A tyrosine sat at the center of this site on the copper chaperone PCu(A)C from Thermanaerothrix, where an 87-residue minibinder both paired with its backbone and pressed side chains against it. All structures and binding outcomes here were computed from models, and none was measured.

Target sequence: MLTSSSSHDSHSMNPQAESTETTSTAVYMVIRNLGRTPDRLVEVSTDMAAKSEIHQTVRSGDMMQMQPISALEIPPQGEVRLEPGGYHIMLMGLRQSLRVGDSLILTLNFEKSGRVEVKVTVRQP

Starting binder: QYIPADELDIEDDEALIMWLFYNGLQGVKIEKNRIYLLLYDPEKGRAVPYRSFPNTLEGKREIVDFMLRERSKFPPLWSEEPIKIKQ

Structure prediction before any mutation:
Amino acid sequence: MLTSSSSHDSHSMNPQAESTETTSTAVYMVIRNLGRTPDRLVEVSTDMAAKSEIHQTVRSGDMMQMQPISALEIPPQGEVRLEPGGYHIMLMGLRQSLRVGDSLILTLNFEKSGRVEVKVTVRQP
Amino acid sequence: QYIPADELDIEDDEALIMWLFYNGLQGVKIEKNRIYLLLYDPEKGRAVPYRSFPNTLEGKREIVDFMLRERSKFPPLWSEEPIKIKQ
């Protein structure tokens, strides 16, 4: 028996009925620790999303996927880059759609440095 | 690192994967006959399949169209300046 390829169009999206998984996006940044002791990013929050997590991207065989981590260490006198295919912040359940130039405020909670507010923006193409 | 869709070598699987992640994809599984797009499910704590397409040129074109149309409302966000901390 032959099975044909699916011809279903995946364009039918209803923003009002979208799930947390489909209303999520990633946030990227560079974090530099100018201090002499290590610090750890342990929590991220924003009023614009229902939930936020710190994730890393891992490859396992033919699959590449993100996984949550509980904390991200920032070495003293060093930096960590959150970038596609690596570490990122995942915002889930975004309360509205985003366009180029839109921004929102994240609160990053560092174990030692405390809370830091960051403006993040959808980049121009 | 960002590559516009019209410059993407869609038949280069690594280029396609990186393009997908730049456009907000949360996981991908490439099998011989199908490509699965995954989204992170916070209740399960992992990415789960939510769409699949044939692993063919046409299927890869459908993936790019899907990402541009369905994911354009939730593009990635960037801090343009490094976040500096000191303790």

That tyrosine was target Y28. Binder residues 76–85 ran along its strand, while binder residues 26–30 paired with the methionine-rich target segment D62–M66. Each trial edited the current lead, meaning the best design up to that point, and only edits that improved on it were carried forward.

## Trial 1: A47T+S72D

The A47T+S72D variant was predicted to bind more strongly than the starting design, and became the current lead. Binder A47 had only grazed target Q65 and M66, whereas threonine rested against Q65 and hydrogen-bonded to it. Binder position 72 lost a faint contact with target L98. The new hydrogen bond was a plausible cause, though neither edit was tested alone.

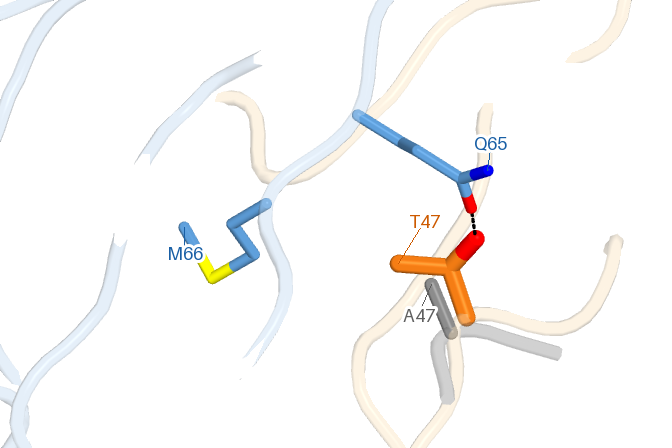
Binder A47T, with the old side chain gray, the new one orange, and target Q65 and M66 blue. Throughout, dashed lines are the polar contacts of just the one model drawn; a bond that most other predictions lack is treated as absent in the text.

## Trial 2: Y40N+I85W

For Y40N+I85W, the computed verdict was weaker binding. Binder Y40 had hydrogen-bonded to target E53 and covered H55, M66, P68 and M92; the shorter asparagine reached only target S24. Binder W85 gained a hydrogen bond to target S113 but lost isoleucine's backbone pairing with target R32. Either change could have been costly.

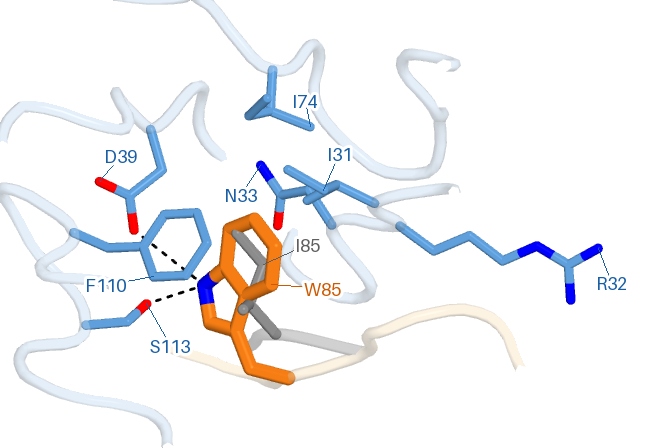
Binder I85W among target I31, R32, I74, F110 and S113.

## Trial 3: I17V+I85W

Next came I17V+I85W, modelled as a looser binder than the current lead. Binder V17 settled against target M64, which isoleucine had only brushed. Binder W85 again bonded to target S113, but lost backbone pairing with both target R32 and L34. The bulky indole may have disturbed the alignment of the strands.

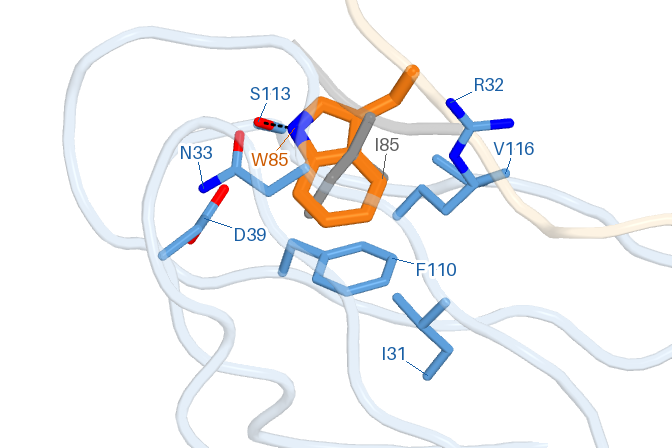
Binder I85W beside target R32, N33, F110, S113 and V116.

## Trial 4: L25M+Q26H

With L25M+Q26H in place, the binder outperformed the current lead in the predictions, and both edits were kept. Binder H26 retained the backbone bond to target M66 and added contact with target M90, while binder position 25 stayed at the fringe. A flat imidazole can sit well against methionines, which may have helped, but the two contributions were not separated.

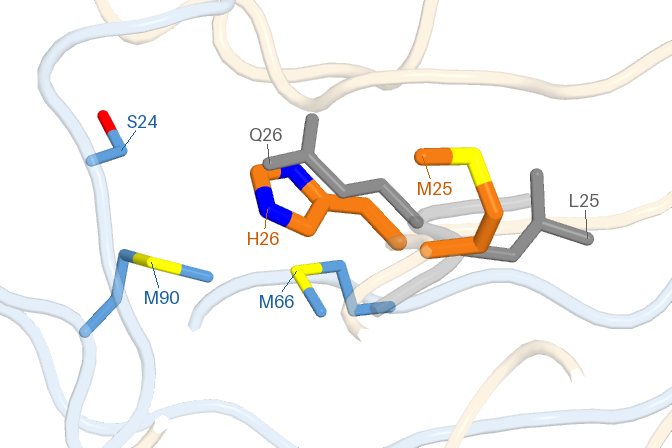
Binder L25M+Q26H near target S24, M66 and M90.

## Trial 5: P76V

The P76V variant was expected to bind more strongly than the current lead, and replaced it. Both proline and valine lay against target Y28 and made a backbone bond to target R123, so the direct contacts did not explain the gain. Valine's preference for extended backbones may have suited this binder strand better than proline's constrained ring.

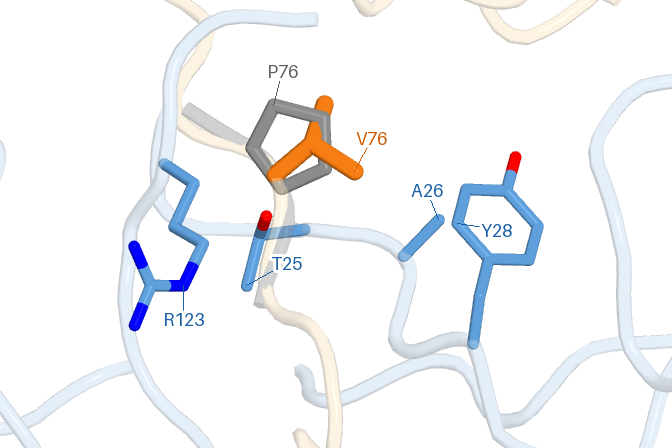
Binder P76V with target T25, A26, Y28 and R123.

## Trial 6: E14W+E80T

For E14W+E80T, predicted binding held about steady, so neither edit was kept. Binder E14 and E80 had formed salt bridges with target R59 and R123, respectively. Tryptophan instead leaned on target R59 and M64, and threonine found no lasting partner. Either the bridges were worth little or the new packing offset their loss.

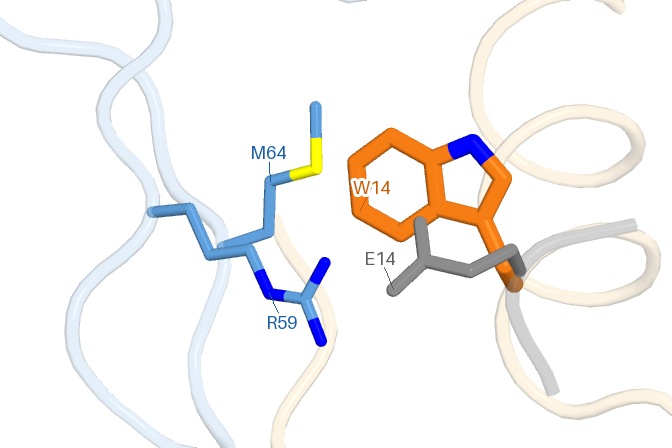
Binder E14W beside target R59 and M64.

## Trial 7: L77T+Q87N

This trial tested L77T+Q87N, modelled as about as tight a binder as the current lead. Binder T77 gave up leucine's contact with target V27, but preserved backbone pairing with target A26 and Y28 and added a hydrogen bond to the A26 backbone. Binder N87 met target K112 as glutamine had.

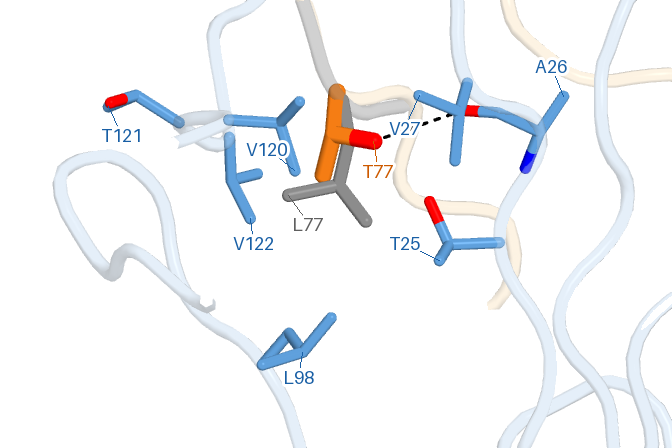
Binder L77T among target T25, A26, V27, V120 and V122.

## Trial 8: Y22Q+I83T

Carrying Y22Q+I83T, the binder fell below the current lead in predicted affinity. Binder Q22 kept target P84 but lost P125. Binder T83 retained its backbone bonds, yet no longer reached target M29 and L108. Both edits withdrew nonpolar surface from nonpolar partners, a likely cost that could not be assigned to either alone.

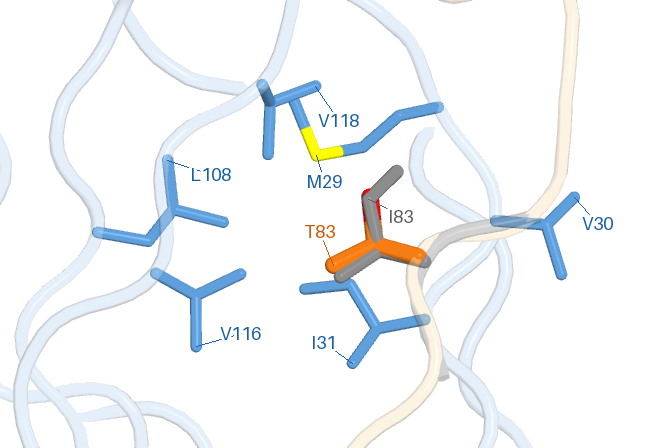
Binder I83T facing target M29, I31, L108 and V118.

## Trial 9: H26R+E80R

The H26R+E80R variant was predicted to bind on par with the current lead. Binder R26 lost the backbone bond to target M66 and contact with S24 and M90, but reached target A26 and H88 and hydrogen-bonded to Y28, perhaps in compensation. Reversing the charge at binder position 80 removed the bridge to target R123, again with no evident net penalty.

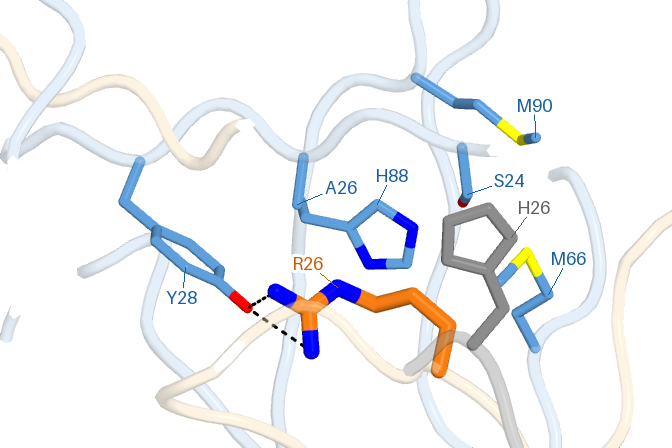
Binder H26R near target A26, Y28, M66, H88 and M90.

## Trial 10: E14D+L77F

The computed verdict on E14D+L77F was essentially unchanged binding. Binder D14, although shorter, still bridged to target R59. Binder F77 kept the backbone pairing and extended to target L98 and L104, while binder P75 lost its own contact with L98. The larger ring may have mostly redistributed the packing.

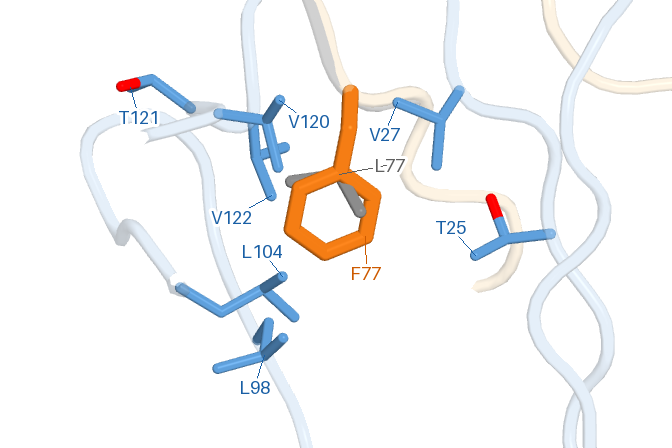
Binder L77F among target V27, L98, L104, V120 and V122.

## Trial 11: I17V+F21Q

Here the edits were I17V+F21Q, and the modelled binder was about as tight as the current lead. Binder V17 maintained contact with target M64. Binder F21 had rested on target T57, M64 and M66; glutamine traded M66 for P84 and hydrogen-bonded to target T57 and the G85 backbone. Those polar bonds may have made up for the missing ring.

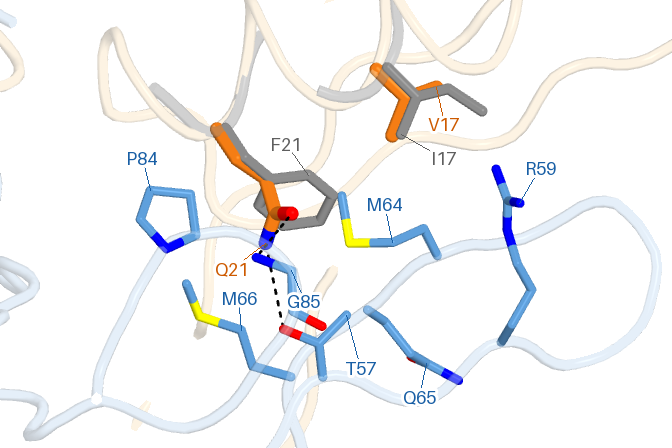
Binder I17V+F21Q with target T57, M64, M66, P84 and G85.

## Trial 12: Y22M+I85Y

With Y22M+I85Y, the binder was predicted to underperform the current lead. Binder M22 lost target P125, as glutamine had. Binder Y85 hydrogen-bonded to target D39 and exchanged contact with I74 for I31. Unlike tryptophan, it preserved the backbone pairing, so if position 85 was responsible, a poor fit for large rings was a more consistent explanation than broken pairing.

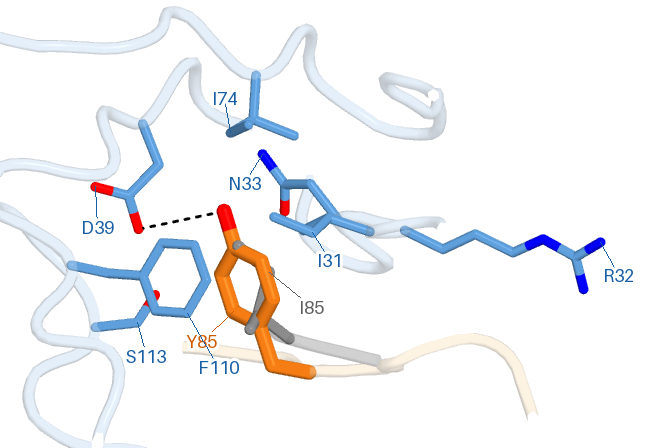
Binder I85Y among target I31, D39, I74, F110 and S113.

## Trial 13: I17D+P42F

The I17D+P42F variant was expected to bind far more weakly than the current lead. Binder D17 lost contact with target M64, a poor partner for a charged group. Binder F42 kept target M92 and added K51, but the whole binder shifted, breaking the bridge from its E14 to target R59. The new charge, the bulkier loop residue or both could have displaced it.

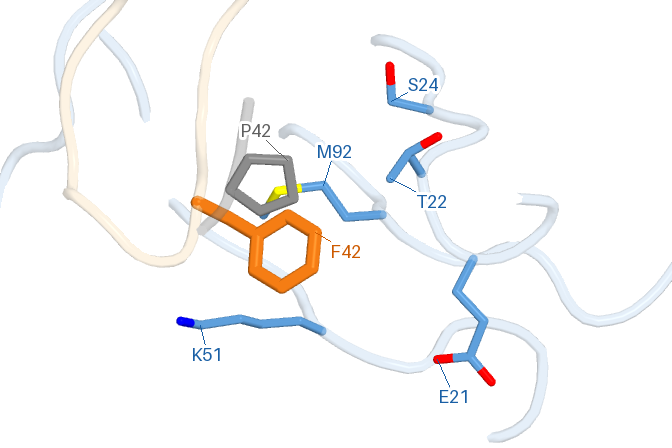
Binder P42F near target E21, T22, K51 and M92.

## Trial 14: F21W+W78I

For F21W+W78I, computed binding worsened sharply. Binder W21 left target M66 for P84 and G85. Binder I78 still met target Y28 and R123, but lacked tryptophan's reach to P84. The backbone bond between binder H26 and target M66 also disappeared. Crowding at binder position 21 and lost coverage at 78 were both plausible causes.

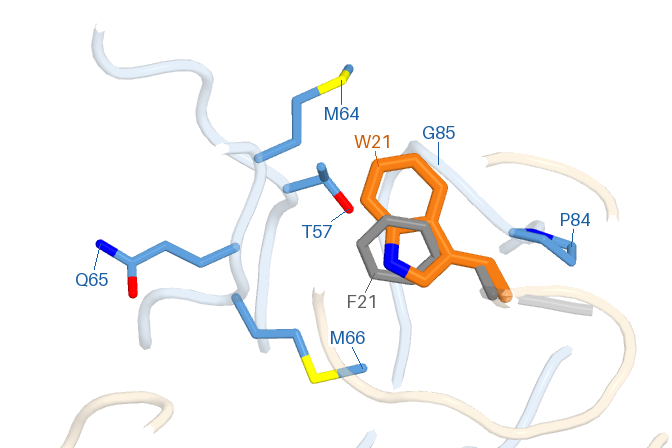
Binder F21W beside target T57, M64, M66, P84 and G85.

## Trial 15: Y2R+E80D

Evaluating Y2R+E80D gave a looser predicted binder than the current lead. Binder R2 still touched target P125, and binder D80 still bridged to target R123, so these contacts explained little. One clue was that binder Y22 lost target P125, a contact also missing in trials 8 and 12.

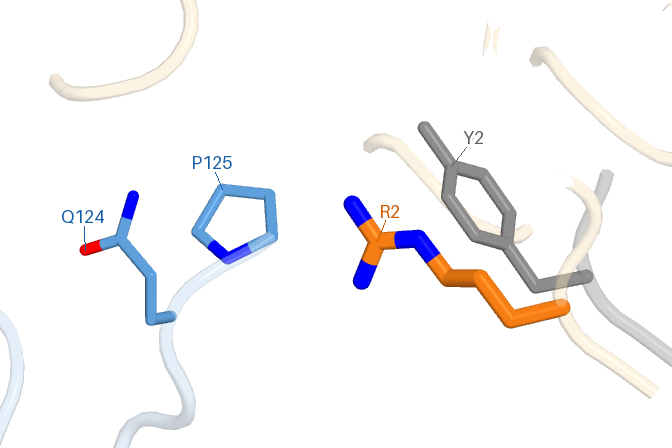
Binder Y2R next to target Q124 and P125.

## Trial 16: L77I+W78L

With L77I+W78L in place, the binder fell far behind the current lead in the predictions. Binder I77 retained its nonpolar neighbors but lost the backbone bond to target A26. Binder L78 failed to reach target P84, as isoleucine had in trial 14. Since position 77 had tolerated other residues, losing the indole was the likelier cause, although it was never isolated.

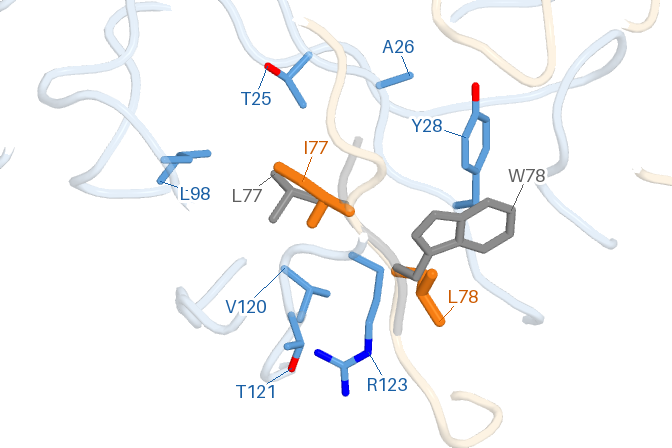
Binder L77I+W78L with target A26, Y28, V120, T121 and R123.

## What this target wants

The best design came from trial 5 and carried L25M+Q26H+A47T+S72D+P76V. It was predicted to bind far better than the start, with a confidently modelled interface.

Final binder: QYIPADELDIEDDEALIMWLFYNGMHGVKIEKNRIYLLLYDPEKGRTVPYRSFPNTLEGKREIVDFMLRERDKFPVLWSEEPIKIKQ

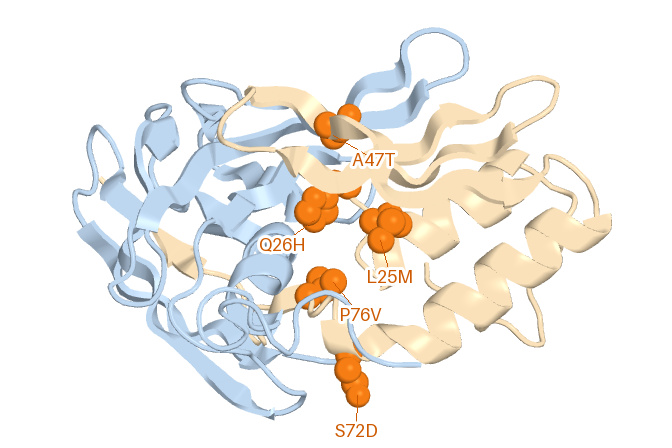
The final complex, with the target pale blue, the binder pale orange and side chains differing from the start as orange spheres.

The predictions favored a binder that paired its backbone along target A26–L34 and D62–M66. Valine at binder position 76, against target Y28, was the only individually demonstrated gain. Binder T47, offering a hydroxyl to target Q65, and binder H26, lying against target M66 and M90, each arrived in a favorable pair.

Paired edits also supported keeping the binder's broad aromatics: W78 across target Y28, P84 and R123, Y40 at target E53 and H55, and Y22 against target P84 and P125. Isoleucine suited binder positions 83 and 85, near target L108 and F110, and position 17 appeared to want a nonpolar side chain for target M64. Binder positions 14, 77, 80 and 87 were more permissive.

The models disfavored variants that shrank binder W78, put large rings at 85, made 83 polar, or combined a charge at 17 with bulk at 42. Extra hydrogen bonds did not guarantee better predicted binding when shape or packing changed with them.